User: The target is small ribosomal subunit protein bS6 from Clostridia.

Target sequence: MRQYELVFIVRTDLDEEATDALIEKVRGIAETNGAEIIKLEKWGKRRLAYEIKNSREGLYVIMNFKGDAAVAAELDRVLKITENILRHMIIREDEK

Starting antibody Fv: VH: QITLKESGPTLVKPTQTLTLTCTVSGFSLTKYNVHWIRQPPGKALEWLGVIDYEDEKYYNAAFMSRLTITKDNSKNQVVLTMNNMDPVDTATYYCARDLILSMVIAYWGQGTLVTVSS VL: DIQMTQSPSSLSASVGDRVTITCKASQDTDDQLAWYQQKPGKAPKLLIYDASNRHTGVPDRFSGSGYGTDFTFTISSLQPEDIATYFCQQALSGPLTFGQGTKLEIK

The two are predicted to dock like this:
Amino acid sequence: MRQYELVFIVRTDLDEEATDALIEKVRGIAETNGAEIIKLEKWGKRRLAYEIKNSREGLYVIMNFKGDAAVAAELDRVLKITENILRHMIIREDEK
Amino acid sequence: QITLKESGPTLVKPTQTLTLTCTVSGFSLTKYNVHWIRQPPGKALEWLGVIDYEDEKYYNAAFMSRLTITKDNSKNQVVLTMNNMDPVDTATYYCARDLILSMVIAYWGQGTLVTVSS
Amino acid sequence: DIQMTQSPSSLSASVGDRVTITCKASQDTDDQLAWYQQKPGKAPKLLIYDASNRHTGVPDRFSGSGYGTDFTFTISSLQPEDIATYFCQQALSGPLTFGQGTKLEIK
């Protein structure tokens, strides 16, 4: 079990309900795959330095969790194919 | 340990093409962005561009007509190519990694001085 | 492009003094502002990110504040090893841009 930080950037043109549902989907994937969620919070809307998928802003969400490499890999796989997520990064705390 | 190291020629003649290689370790190019930044002697740092973890490239408009950044994830290498060098391009060239959550540059290579003279 | 202007361009102070450097952006940068230390012949070293957060391993005497266009960097008690050039960088919008630097010397 290792400590990870997931940062993902959500499109800002979703309403609050859709945004919260997406965030809960991400939490659910982690928990279903055996992760312990340490922290999950919205950091807020920020301008992006460059346009990403036709967006110049995004909502940053941070989730710290304990898990194994398998949960990190599954999160990475799902987030790559999730339409309303502009970017994501999964970082082991010992790699930061 | 996160490291970046620039390598390539230190002397280039005007009109020639500069090619510099940044070799990274301690992080994956599939997860982090790498920037090229230069510093002319005694002057401010100038951002040249970035290649992100999805291979998207963003260049400073001042240089984009003669600048190319590429990478090879399996070799842990990022390559800067800059055409038509001029003596005003004499500078120390750095490759660097940002914090990913912001475009703040946290980890810098030691830099390599490239002199352009006839 | 967002232009970064630092003040002063050079500064001479005594060990133990409080040192203040300012950085002004030509456009709003929110809190996306960093401060760097650069010693002669060396690569820059990140000190402060997001206007006020110290990077790992940076001594407590270094601090930053500000939001929008006006930013301040402070060394609360100057040490001999703090001789360097200091500069700011905005990270809100590409191209990333840097201040021209402030050269800090000990009297």

All structures, and all verdicts on whether a substitution helps, harms or maintains binding, are computed rather than measured.

With each chain numbered sequentially, H: and L: marking the antibody's heavy and light chains and target residues unprefixed, what does L:Q32F do?

Advisor: It is predicted to be severely damaging. L:Q32 in CDR-L1 only grazes R46, and with phenylalanine there the complex cannot be modelled reliably. A bulky nonpolar ring may not fit beside the arginine, but that is conjecture.

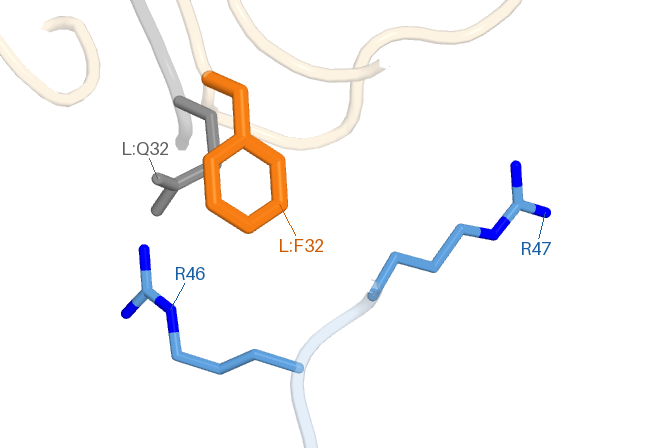
L:Q32F near R46 and R47, with the old side chain gray, the new one orange and target residues blue. Here and below, any dashes link polar atoms that lie close in one sampled model; a bond that most other predictions lack is treated as absent in the text.

User: What about L:G94V?

Advisor: The calculation favors it, so this mutant becomes the template for further substitutions. This CDR-L3 position keeps its backbone hydrogen bond to A49 and gains a side chain that rests against Y50, plausibly filling space that glycine leaves empty. Elsewhere, H:D52 gains a hydrogen bond to Y50, H:E54 meets R87, and L:Q32 settles against R46.

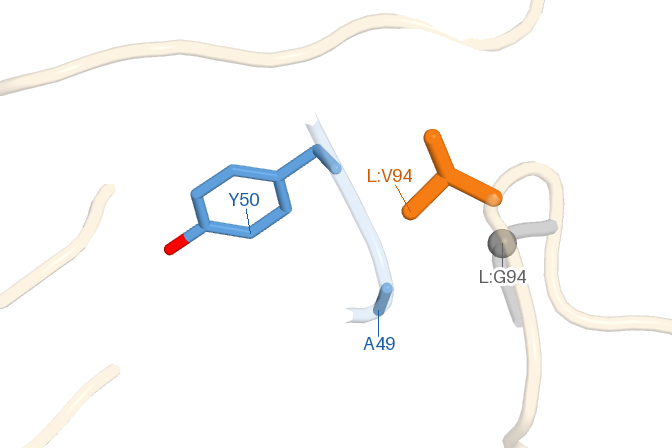
L:G94V beside A49 and Y50.

User: How does H:D52Q fare?

Advisor: This mutant is less likely to bind, by the model. In CDR-H2, glutamine still hydrogen-bonds to Y50, but the aspartate's salt bridge to R87 disappears, as does H:E54's contact with that arginine. The negative charge seems to matter here.

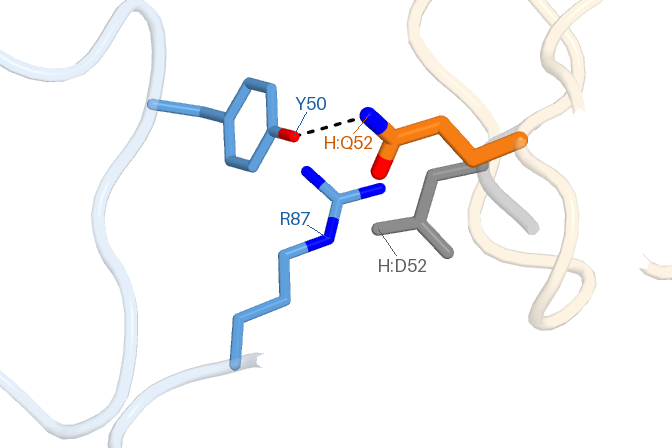
H:D52Q with Y50 and R87.

User: And L:D50I?

Advisor: It is disfavored by the calculation. The CDR-L2 aspartate forms a salt bridge with R46, whereas isoleucine finds no lasting partner, and L:Q32 loses its hold on R46 and the R47 backbone. A hydrophobic side chain probably suits this basic patch poorly.

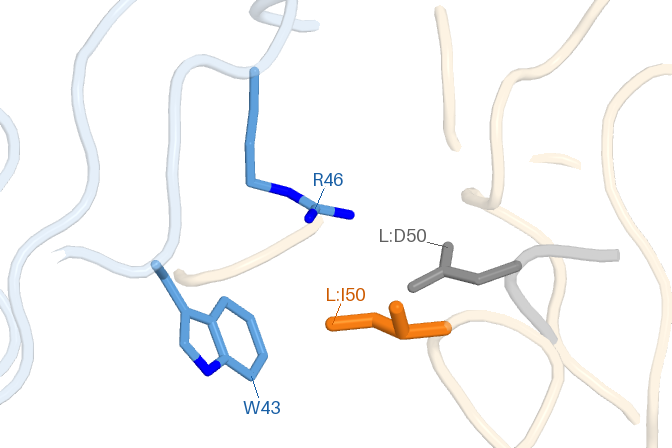
L:D50I near W43 and R46.

User: What happens with H:G26Y + H:S102D?

Advisor: The pair is predicted to be tolerated, with no real gain, so the template stays. Position H:26 in CDR-H1 makes no steady contact with either residue in place. In CDR-H3, H:D102 turns a glancing contact with R46 into a salt bridge. However, the bridge from L:D30 to R47 and the L:Q32 contacts vanish, which may cancel the benefit.

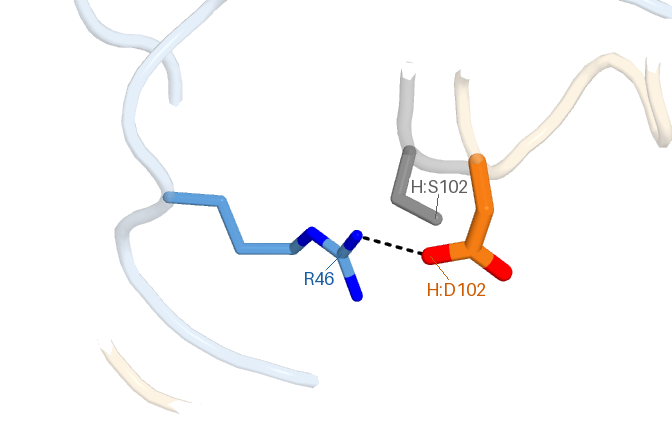
H:S102D beside R46.

User: What does H:I100N change?

Advisor: By the model, binding is about as likely as before. Asparagine lies against M89 as the CDR-H3 isoleucine does, although H:E54 slips off R87. This contact apparently accepts a polar side chain of similar size. The template keeps isoleucine.

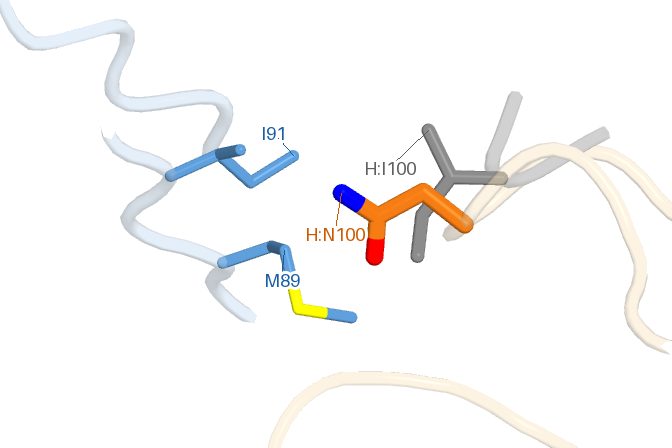
H:I100N with M89 and I91.

User: How about H:L101S + L:D30Y?

Advisor: Together they are predicted to be damaging. H:L101 in CDR-H3 nestles against V7 and Y60, while serine instead touches W43 and makes a backbone hydrogen bond to R46. In CDR-L1, tyrosine leans on R47 without the aspartate's salt bridge, and L:Q32 loses its contacts. Reduced hydrophobic burial may contribute, but neither substitution can be blamed alone.

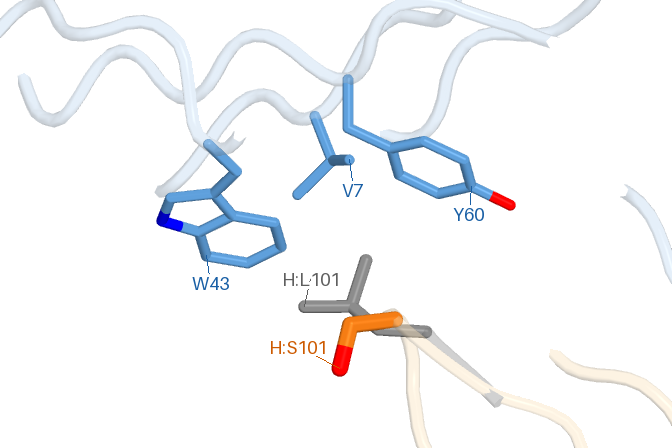
H:L101S among V7, W43 and Y60.

User: And L:D30E?

Advisor: The calculation finds it neutral, and the template is unchanged. The longer acid only brushes R47 instead of forming a salt bridge. The L:Q32 contacts and the bridge from L:D50 to R46 also go. These losses do not explain a neutral result, and they caution against treating any of those contacts as essential.

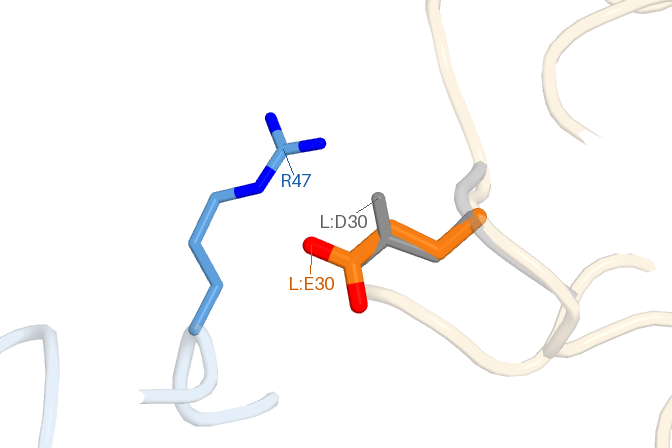
L:D30E beside R47, with the old binder laid onto the new pose.

User: What comes of H:Y58H?

Advisor: It is predicted to be advantageous and joins the template. Either ring at this CDR-H2 position sits against Y50, but with histidine, H:E56 gains a salt bridge to R87. The smaller ring may let the loop adjust, making the benefit indirect.

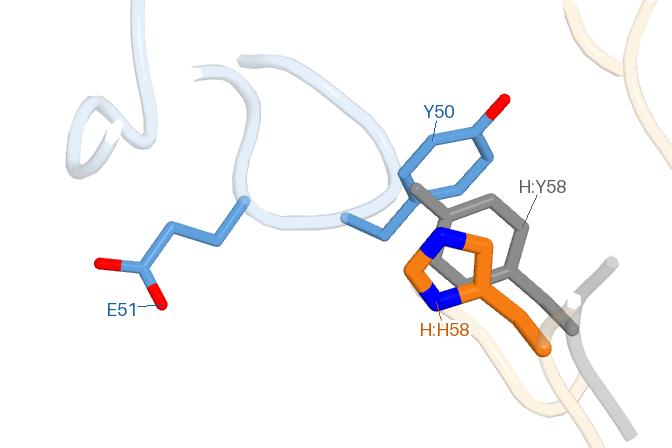
H:Y58H near Y50 and E51.

User: What about L:T29I + L:L92V?

Advisor: This mutant is more likely to bind, by the model, and both substitutions carry forward. L:I29 in CDR-L1 just reaches R47, where threonine has no steady contact, and L:V92 in CDR-L3 maintains leucine's contact with it. The L:D28 backbone gains a hydrogen bond to R47, and H:Y53 meets M89. The loops may fit better around R47, though each substitution's share is unknown.

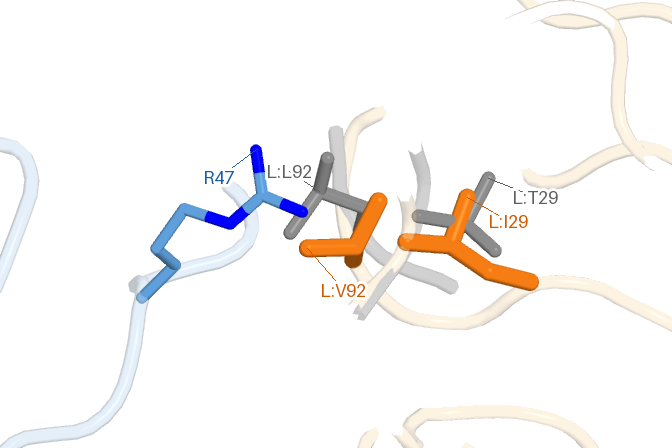
L:T29I + L:L92V around R47.

User: How does H:Y53D + H:S102P do?

Advisor: The calculation strongly disfavors it. H:Y53 in CDR-H2 lies across R87 and M89 and hydrogen-bonds to the H88 backbone, while aspartate offers only a salt bridge to R87. Proline removes H:S102's hydrogen bond to R46. Although H:I100 reaches R87, H:E54 and H:E56 let go of it, and H:Y32 leaves I91. Both the missing ring and a constrained CDR-H3 could contribute.

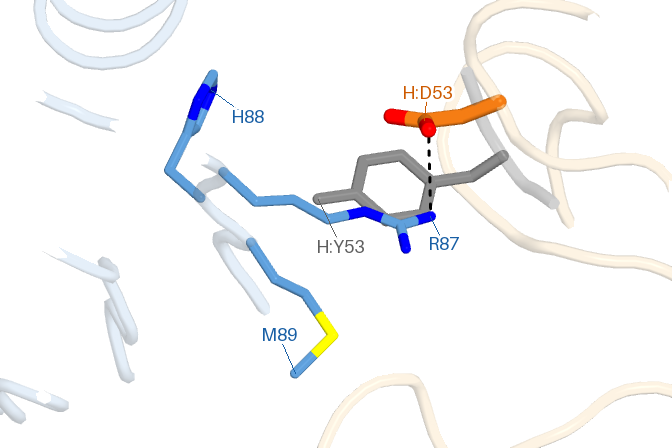
H:Y53D with R87, H88 and M89.

User: And H:K31M?

Advisor: It is predicted to be damaging. The CDR-H1 lysine lightly touches I90, and methionine skims I90, I91 and E95. Such faint contacts explain little, though losing a positive charge near E95 might matter.

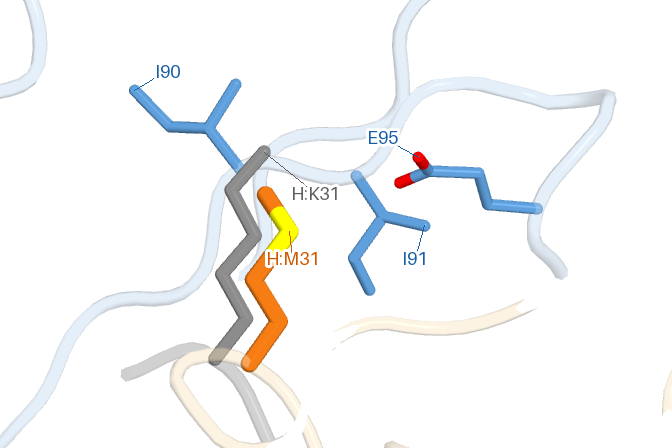
H:K31M near I90, I91 and E95.

User: What does H:Y53R do?

Advisor: By the model, it makes binding less likely. Arginine preserves the hydrogen bond to the H88 backbone and the contact with M89, but loses tyrosine's contact with R87. An aromatic ring is probably a better neighbor for R87 than another positive charge.

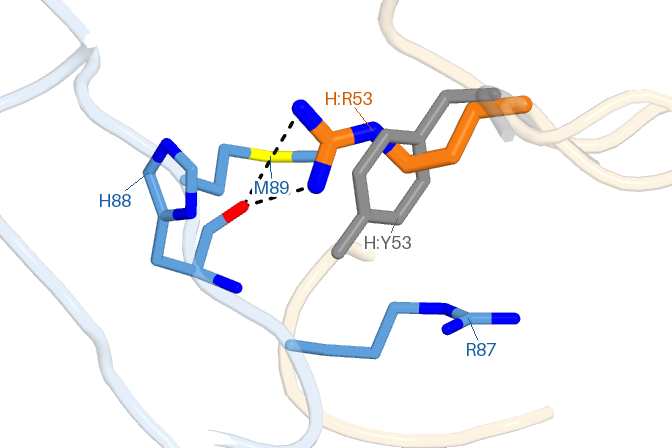
H:Y53R beside R87, H88 and M89.

User: How about H:H58L + L:V92F?

Advisor: This pair is predicted to be highly damaging. Leucine still meets Y50, phenylalanine still meets R47, and H:Y32 gains contact with M89. Yet R47 loses its hydrogen bond from the L:D28 backbone and its salt bridge with L:D30. The large ring may crowd out those polar partners, although the leucine could share the blame.

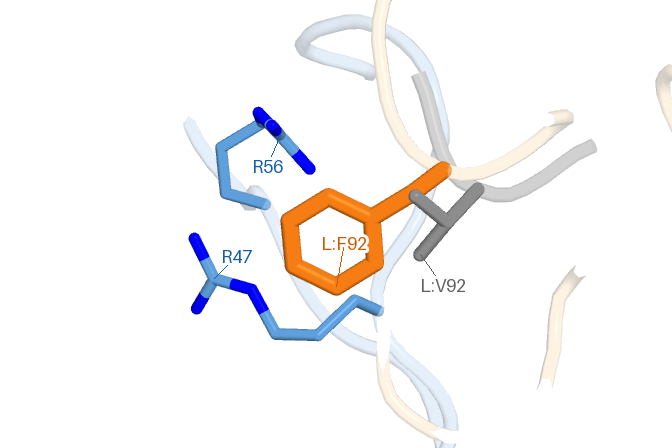
L:V92F near R47 and R56.

User: What happens with H:Y53D + H:S102D?

Advisor: The mutant is disfavored by the calculation. H:D53 forms a salt bridge with R87, and H:D102 with R46, while H:N33 hydrogen-bonds to R87 and H:Y32 meets M89. But the tyrosine's contacts go, along with the links from H:D52, H:E54 and H:E56 to R87, so the added acid seems to displace existing partners. The setback is smaller than with H:Y53D + H:S102P, suggesting that H:102 accepts aspartate better than proline.

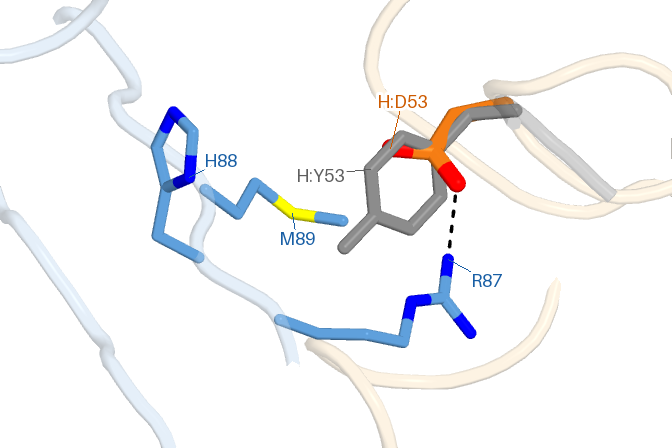
H:Y53D alongside R87, H88 and M89.

User: And H:D98S + H:M103E?

Advisor: The calculation favors this CDR-H3 pair, which enters the template. Neither residue at H:98 steadily contacts the target, and glutamate rests against A49 and Y50 as methionine does. L:Q32 gains contact with R47, while H:E56 loses its bridge to R87. The contacts give no clear explanation, though moving a negative charge closer to an arginine-rich surface might help.

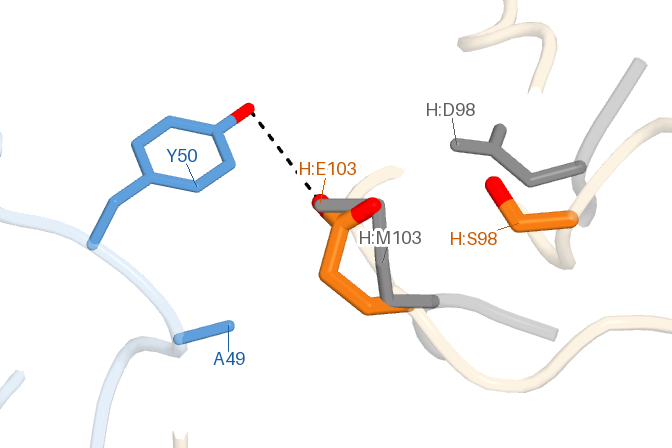
H:D98S + H:M103E with A49 and Y50.

User: Which design ranks best overall?

Advisor: The one combining L:G94V + H:Y58H + L:T29I + L:L92V + H:D98S + H:M103E. By the model, it is far more likely to bind than the start, and its interface is predicted with confidence.

Its sequence: VH: QITLKESGPTLVKPTQTLTLTCTVSGFSLTKYNVHWIRQPPGKALEWLGVIDYEDEKHYNAAFMSRLTITKDNSKNQVVLTMNNMDPVDTATYYCARSLILSEVIAYWGQGTLVTVSS VL: DIQMTQSPSSLSASVGDRVTITCKASQDIDDQLAWYQQKPGKAPKLLIYDASNRHTGVPDRFSGSGYGTDFTFTISSLQPEDIATYFCQQAVSVPLTFGQGTKLEIK

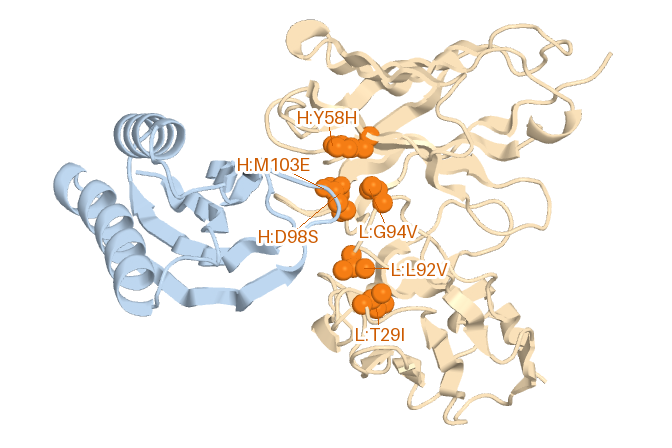
The final complex, with the target pale blue, the binder pale orange and side chains that differ from the start as orange spheres.

User: What does this target want from a binder?

Advisor: The predictions favor well-placed acids around its arginines: L:D31 and L:D50 at R46, L:D30 at R47, and H:D52 and H:E54 at R87. They also favor polar L:Q32 and compact L:V92 beside R47.

At A49 and Y50, the preferred arrangement has a small hydrophobic side chain at L:94 with its backbone hydrogen bond intact, supported by H:H58 and H:E103. On the target's strands, aromatic H:Y53 covers R87 and M89, H:Y32 meets I91, and H:K31 hydrogen-bonds to the I90 backbone. H:I100 and H:L101 cover the hydrophobic patch around V7 and M89, though H:100 also tolerates asparagine.

The predictions argue against removing the charge at H:D52, L:D50 or H:K31, placing phenylalanine at L:32, or swapping H:Y53 for a charged residue. L:V92F, H:H58L, H:L101S, L:D30Y and H:S102P are also suspect, though each appears only in a pair. A new salt bridge brings no predicted gain in the mutants where it comes with an added acid at H:53 or H:102 and existing contacts are lost.